User: Which surface of the bacterial cation tolerance protein CutA does this 68-residue minibinder cover?

Target: MRASHQKIVVVLVTCPTRAAAERLARALVARRLAACANVVPGLTSLFWWKGKLDRCPETLLLLKTTSAGFEPLRRAVLALHPYEVPEIIALPVSAAHPPYRRWVSSSVRAAPSA

Starting binder: QSKVYAELTRDKDGNYKLNKIIQSDGSDSEDEIDAAVAEAIYALDAADAGLPAGEITVDITKYIEELQ

Structure prediction before any mutation:
């Protein structure tokens, strides 16, 4: 692992409504736990439940942060999210436009010290 | 000045869940409160407080004031 190159991640959080996603986004960006957030309404969630294929509308929240910032971000989302067990998934960014990666890294606060 | 408190539940893994907000007059916005809760949790994690699982109440007034 090369030091000093803050790797960035995209974090996916599924929310029950656009309003819930926007509230989370504002809190997370305000505290610099994420550099930016995209709120994508119109998600259709499909899953098997008790032998039936269920369908529900949801909103996708896309967050950009650093790998080191994931745990502080996850804890804030967990505390504020309306679900008891929210979907919070980090995807590593294998390559990014360098000025954009630098912008994300400079926009996110340092992770808490050990 | 009105005090605002967050009641949190800490689980065995050190994660926090917001139960409710306790305030004397209810004048602060949801966005300010949400951001203040996020900061309070960040501060608790940084301190590595070692608190047991259970409920805690945290004064978040100063974090709300920072946003105003």
């Amino acid at each position: 692992m090369r030091a000093s190159h803050q790797k960035i991640v995209v974090v996916l959080v599924t929310c029950p409504t656009r309003a819930a996603a926007e509230r989370l986004a504002r809190a997370l960006v305000a505290r610099r736990l994420a550099a930016c957030a995209n709120v994508v309404p119109g998600l259709t969630s499909l899953f098997w439940w008790k032998g039936k294929l269920d369908r529900c509308p949801e909103t996708l929240l896309l967050l950009k942060t650093t790998s080191a910032g994931f745990e502080p971000l996850r804890r804030a989302v967990l505390a504020l999210h309306p679900y008891e067990v929210p979907e919070i998934i980090a995807l590593p960014v294998s390559a990014a436009h360098p000025p954009y990666r630098r912008w994300v890294s400079s926009s996110v606060r340092a992770a808490p010290s050990a | 000045q009105s005090k605002v408190y967050a009641e949190l539940t800490r689980d065995k893994d050190g994660n926090y869940k917001l139960n409710k907000i306790i305030q004397s007059d209810g004048s602060d916005s949801e966005d300010e409160i949400d951001a203040a809760v996020a900061e309070a949790i960040y501060a608790l994690d940084a301190a590595d407080a070692g608190l047991p699982a259970g409920e805690i109440t945290v004064d978040i007034t100063k974090y709300i004031e920072e946003l105003q």

Expert: It covers a largely helical patch where target Arg23, Arg26, Arg31, Arg74, Arg75 and Arg109 accompany the hydrophobic Leu33 and Leu80. The binder meets it with its first helix and second strand. All structures and outcomes here are computed predictions, not measurements.

User: Is binding preserved with the binder substitutions lysine 3 to proline, glutamate 30 to aspartate and tyrosine 42 to glutamate?

Expert: No, predicted binding falls sharply, and no reliable complex emerges. Binder Lys3 has no steady contact, but Glu30 forms a salt bridge with target Arg23, and Tyr42 rests against target Leu33, Pro72, Arg109 and Pro112. Losing that ring may matter, though this trial cannot separate the three.

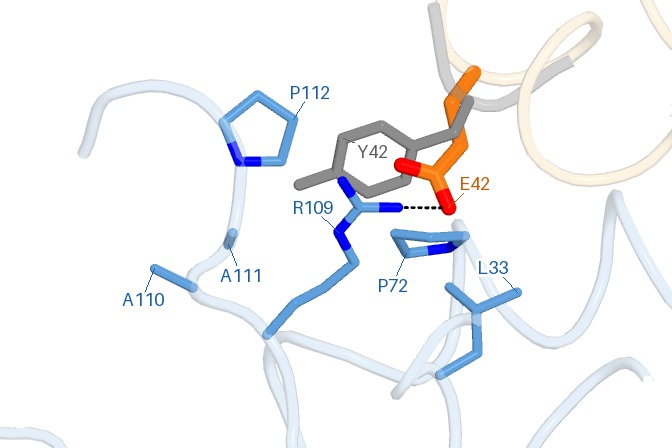
Tyrosine 42 to glutamate, with the old side chain gray, the new one orange and target residues including Leu33 and Pro72 blue. In every panel, a dashed line is a polar contact in that particular model; only those that persist from model to model count as bonds in the text.

User: Say we engineer in alanine 38 to isoleucine. Gain, loss or no real change?

Expert: A large predicted loss. Ala38, on the binder's first helix, only grazes target Arg31, Leu33 and Ala76. With isoleucine the binder's placement is uncertain, so the contacts give no explanation.

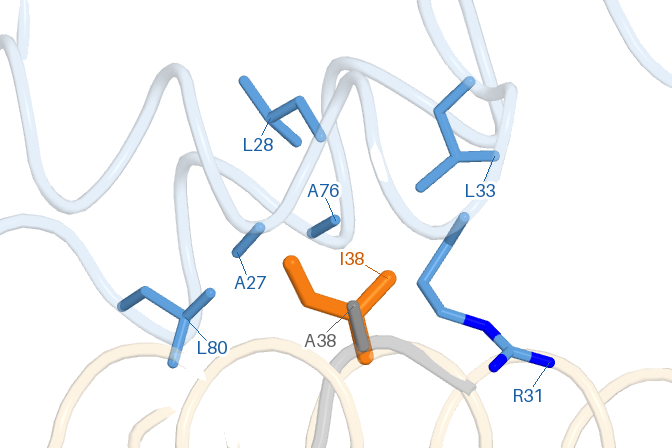
Alanine 38 to isoleucine, overlaid on the earlier pose near target Arg31, Leu33 and Ala76.

User: With glutamate 66 to phenylalanine, does the binder hold on any differently?

Expert: Yes, it is predicted to lose much of its hold, with no settled pose. Glu66, on the binder's second helix, brushes target Arg31, so phenylalanine may remove a useful charge attraction.

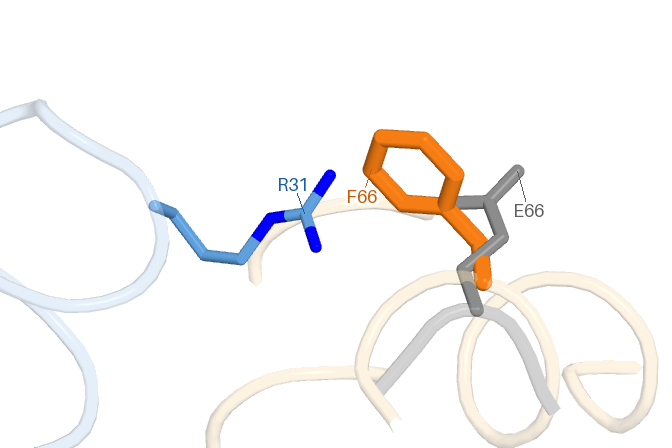
Glutamate 66 to phenylalanine, overlaid on the earlier pose near target Arg31.

User: Would alanine 35 to leucine, glutamate 39 to arginine and aspartate 45 to valine make a stronger or weaker candidate?

Expert: Much weaker, in a prediction that yields no dependable complex. In the incumbent, the best design so far, Ala35 touches target Arg31, Glu39 pairs with target Arg31 and Arg109, and Asp45 with target Arg75. Reversing one charge and removing another probably suits these arginines poorly.

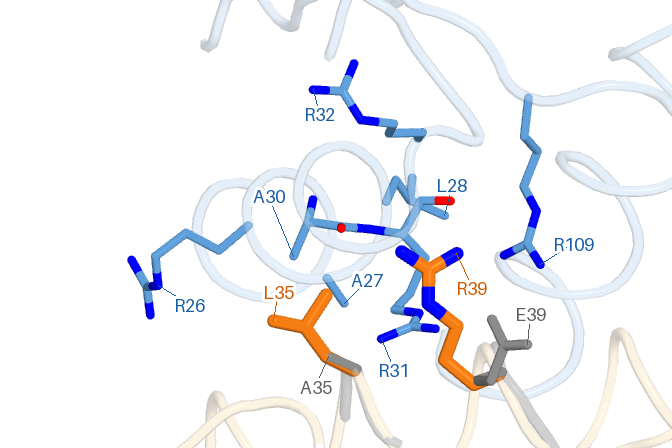
Alanine 35 to leucine and glutamate 39 to arginine, overlaid near target Arg31 and Arg109.

User: Evaluate aspartate 31 to glutamate, glutamate 39 to isoleucine and tyrosine 42 to alanine: better, worse or equivalent?

Expert: A far worse predicted binder, without a clear placement. The substitutions alter binder Asp31, which pairs with target Arg26, and remove both the Glu39 charge and the Tyr42 ring. Any could contribute.

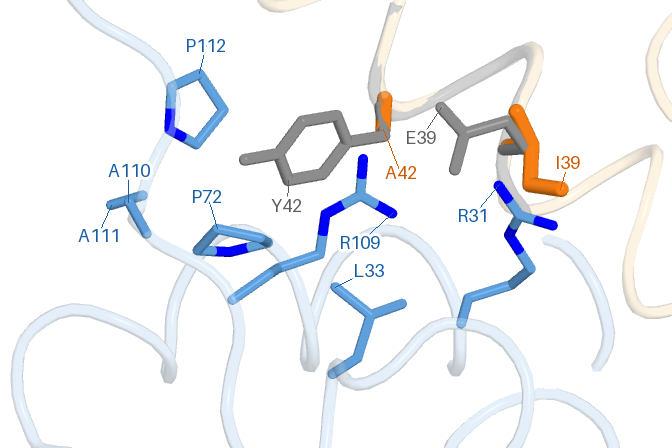
Tyrosine 42 to alanine and glutamate 39 to isoleucine, overlaid near target Arg31, Leu33 and Arg109.

User: Does binding survive asparagine 15 to aspartate?

Expert: It is predicted to survive and improve, making this the incumbent. On the binder's second strand, a hydrogen bond to target Arg74 becomes a salt bridge, while contact with target Leu78 stays. Aspartate apparently adds a complementary charge without adding bulk.

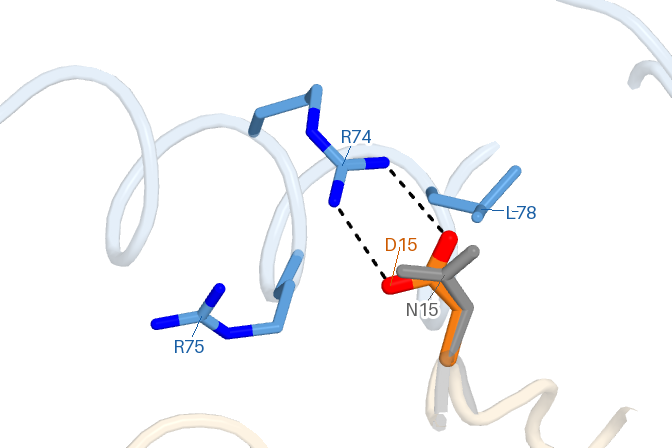
Asparagine 15 to aspartate beside target Arg74, Arg75 and Leu78.

User: Is alanine 46 to leucine a gain, a loss or neither?

Expert: A large computed loss, leaving the pose unresolved. Ala46, on the binder's first helix, lightly touches target Pro112 and Ser113, where leucine may lack room.

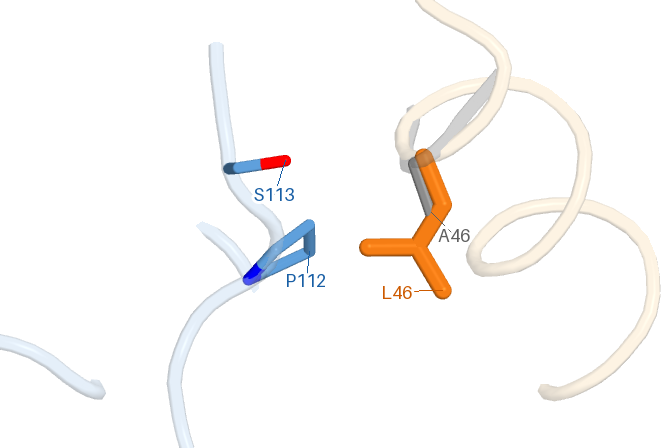
Alanine 46 to leucine, overlaid near target Pro112 and Ser113.

User: Does tyrosine 42 to threonine change the binder's hold?

Expert: Yes, the modelled hold weakens. Tyrosine lies against target Leu33, Pro72, Arg109 and Pro112 and hydrogen bonds to the target's Ala110 backbone. Threonine only skims Leu33 and Arg109, suggesting it is too short.

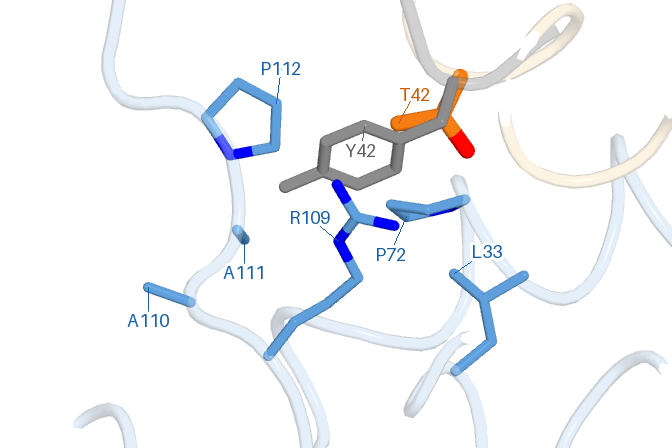
Tyrosine 42 to threonine beside target Leu33, Pro72 and Arg109.

User: Would tyrosine 42 to valine be stronger or weaker?

Expert: Far weaker than the incumbent, the prediction suggests, with no trustworthy pose. Valine is hydrophobic but, like threonine, probably cannot span the surface the ring covers.

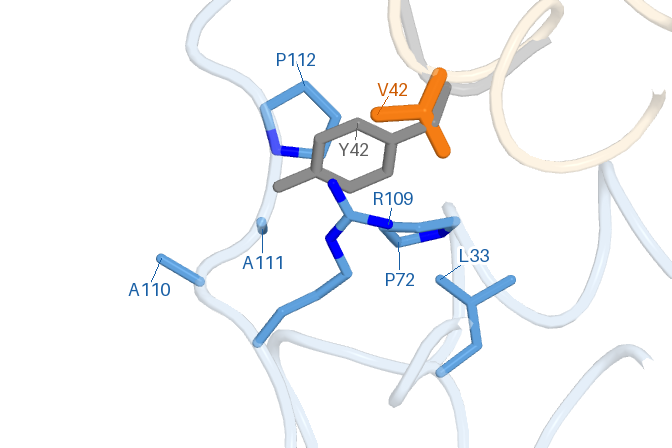
Tyrosine 42 to valine, overlaid near target Leu33, Pro72 and Arg109.

User: Is lysine 17 to threonine better, worse or equivalent?

Expert: Predicted to be much worse, with no convincing complex. From the binder's second strand, Lys17 hydrogen bonds to the backbone of target Leu78, His81 and Tyr83. Threonine likely lacks the reach to replace that amine.

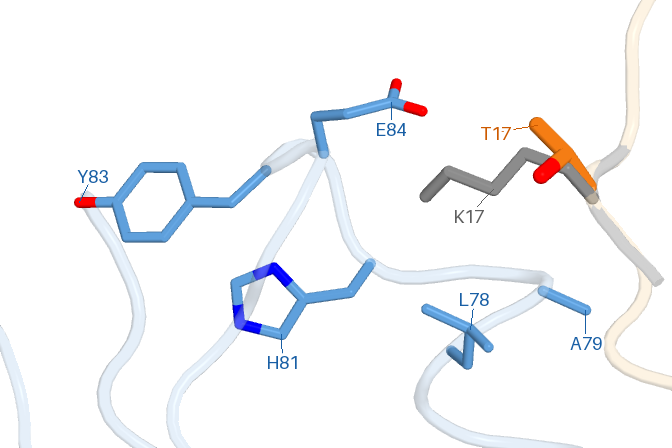
Lysine 17 to threonine, overlaid near target Leu78, His81 and Tyr83.

User: Is binding preserved with lysine 17 to asparagine, glutamate 30 to lysine and glutamate 66 to aspartate?

Expert: No, expected binding drops steeply and placement becomes uncertain. Besides shortening binder residue 17 again, this trial puts a positive charge where Glu30 pairs with target Arg23, and shortens Glu66, which in the incumbent pairs with target Arg31. Their separate effects are unknown.

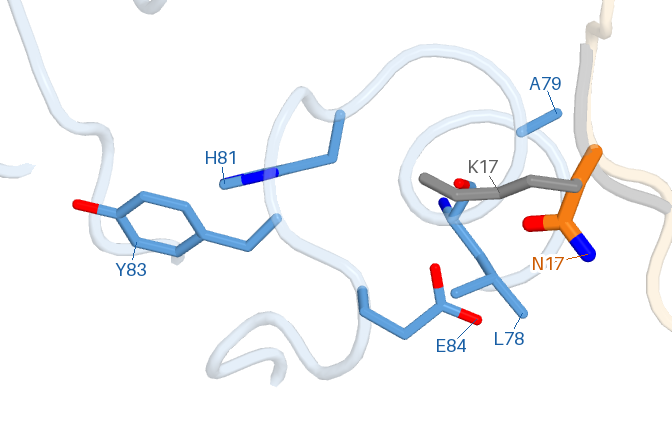
Lysine 17 to asparagine, overlaid near target Leu78, His81 and Tyr83.

User: Say we put alanine 38 to isoleucine into the present incumbent. Gain, loss or no real change?

Expert: A predicted gain, and it is carried forward. Where alanine scarcely reaches, isoleucine nestles against target Ala27, Arg31, Leu33, Ala76 and Leu80, plausibly filling a mostly hydrophobic hollow. Binder Asp34 gains contact with target Leu80 and Tyr42 with target Ala111, while binder Glu66 loses its salt bridge.

The same substitution fares badly in the starting design, which differs only at position 15. The contacts do not explain that dependence.

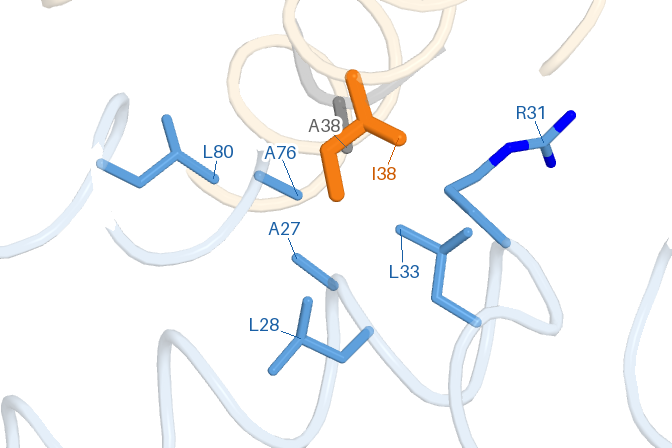
Alanine 38 to isoleucine among target Ala27, Arg31, Leu33, Ala76 and Leu80.

User: If we swap glycine 14 to glutamate, aspartate 34 to tyrosine and aspartate 45 to tyrosine, does the hold change?

Expert: Yes, it loosens greatly in the prediction, leaving no clear pose. Binder Asp34 and Asp45 give up their charge pairing with target Arg23 and Arg75. Replacing binder Gly14 might also disturb its backbone hydrogen bond to Arg75.

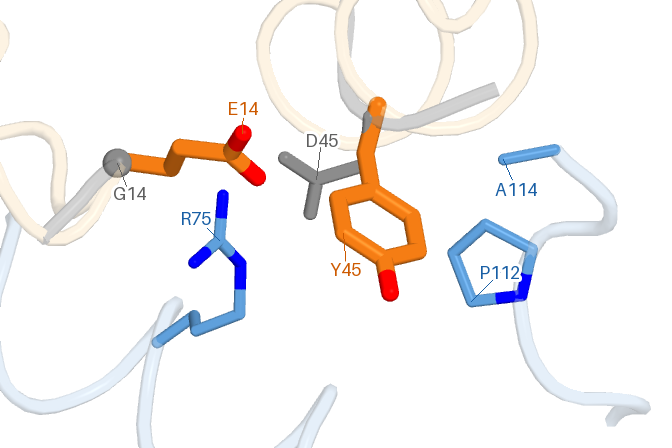
Aspartate 45 to tyrosine and glycine 14 to glutamate, overlaid near target Arg75 and Pro112.

User: Stronger or weaker with glutamate 30 to aspartate, valine 37 to leucine and alanine 46 to leucine?

Expert: Much weaker as modelled, and not reliably placed. Binder Glu30 pairs with target Arg23, and Val37 sits against target Leu80. Leucine at 46 is damaging alone in an earlier trial, so the other two need not be responsible.

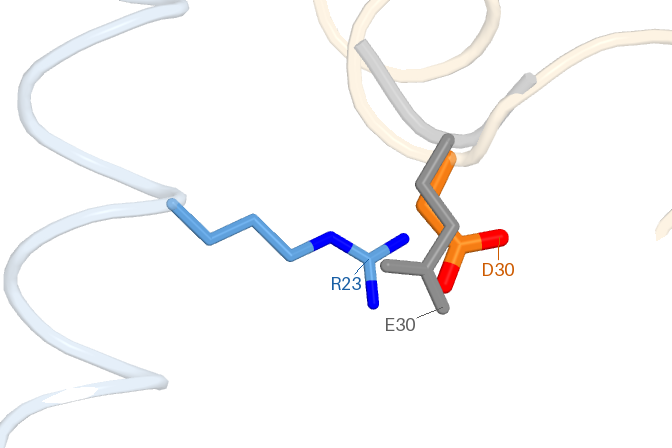
Glutamate 30 to aspartate, overlaid near target Arg23.

User: Evaluate glutamine 23 to glutamate: better, worse or equivalent?

Expert: Equivalent in predicted binding, so the incumbent stays. Neither side chain at this second-strand position steadily touches the target, which may be why the added charge does little.

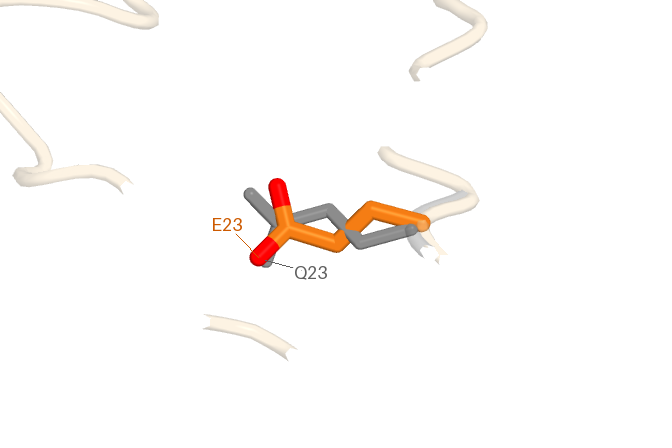
Glutamine 23 to glutamate, with no target residue close enough to draw.

User: Does binding survive alanine 35 to serine, isoleucine 38 to serine and alanine 46 to leucine?

Expert: No, it is predicted to fall heavily, without a dependable pose. Binder Ala35 turns polar beside target Arg31, and serine probably cannot replace the packing of Ile38. Leucine at 46 again confounds the comparison.

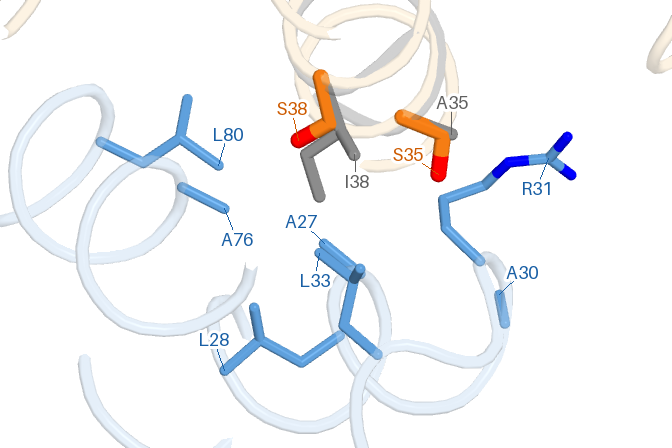
Isoleucine 38 to serine and alanine 35 to serine, overlaid near target Arg31, Leu33 and Leu80.

User: Take aspartate 11 to serine, glutamate 30 to glutamine and tyrosine 42 to phenylalanine. Gain, loss or no real change?

Expert: A computed gain, and all three enter the incumbent. Binder residue 11 has no steady contact either way, and Gln30 still touches target Arg23 without the salt bridge. Phe42 keeps target Leu33 and Arg109 and picks up Pro72, but loses Ala111, Pro112 and the Ala110 hydrogen bond. Binder Asp45 also leaves target Pro112. The tyrosine hydroxyl seems dispensable, but no single substitution can take the credit.

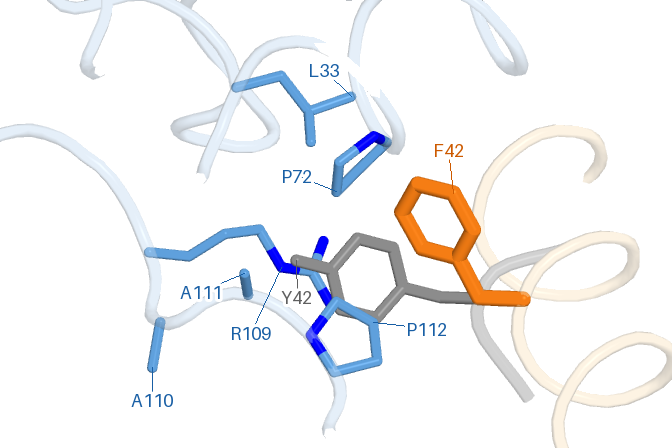
Tyrosine 42 to phenylalanine beside target Leu33, Pro72 and Arg109.

User: Does alanine 49 to proline alter the hold?

Expert: Not really; the predicted hold is about the same, and the incumbent stays. This binder loop position makes no lasting target contact with either residue.

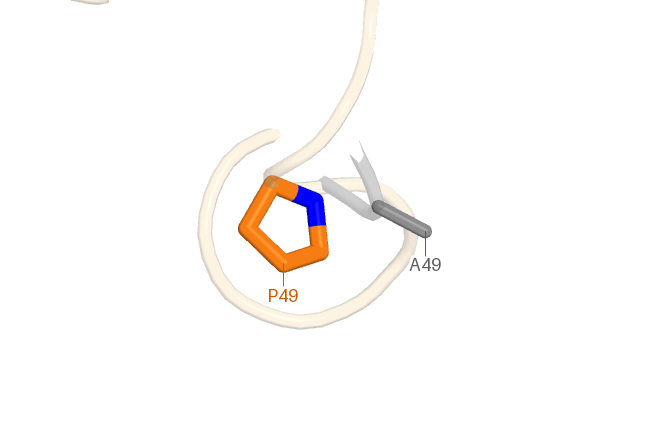
Alanine 49 to proline, with no target residue near enough to show.

User: Which design is best overall?

Expert: The incumbent, predicted to bind far better than the start, with a confidently modelled interface: QSKVYAELTRSKDGDYKLNKIIQSDGSDSQDEIDAAVIEAIFALDAADAGLPAGEITVDITKYIEELQ

It carries Ser11, Asp15, Gln30, Ile38 and Phe42.

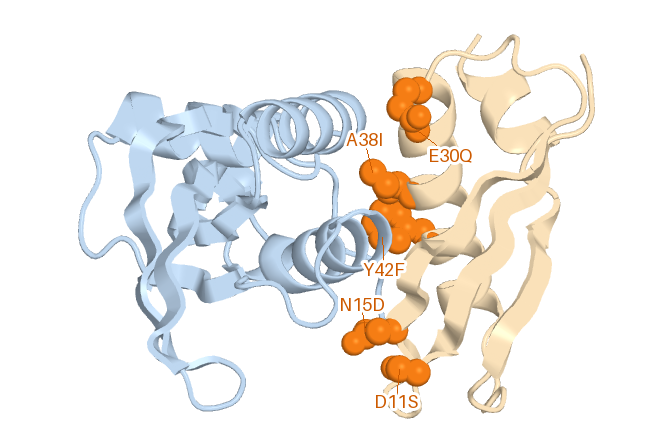
The final complex, with the target pale blue, the binder pale orange and side chains that differ from the start as orange spheres.

User: What does this target want from a binder?

Expert: The predictions favor binder acids facing target arginines: Asp15 with Arg74 and Arg75, Asp31 with Arg26, Asp34 with Arg23, Glu39 with Arg31 and Arg109, and Asp45 with Arg75. Position 30 can be neutral, at least alongside Ser11 and Phe42.

On the binder's strand, they favor the long Lys17 reaching the target backbone, with backbone hydrogen bonds from Gly14 and Leu18. On its helix, they favor Val37 against target Leu80, an aromatic ring at 42 over target Leu33 and Pro72, and, with Asp15 present, isoleucine at 38.

They disfavor short side chains at binder positions 17 and 42, leucine at 46, phenylalanine at 66, and combinations that strip several acids from the interface.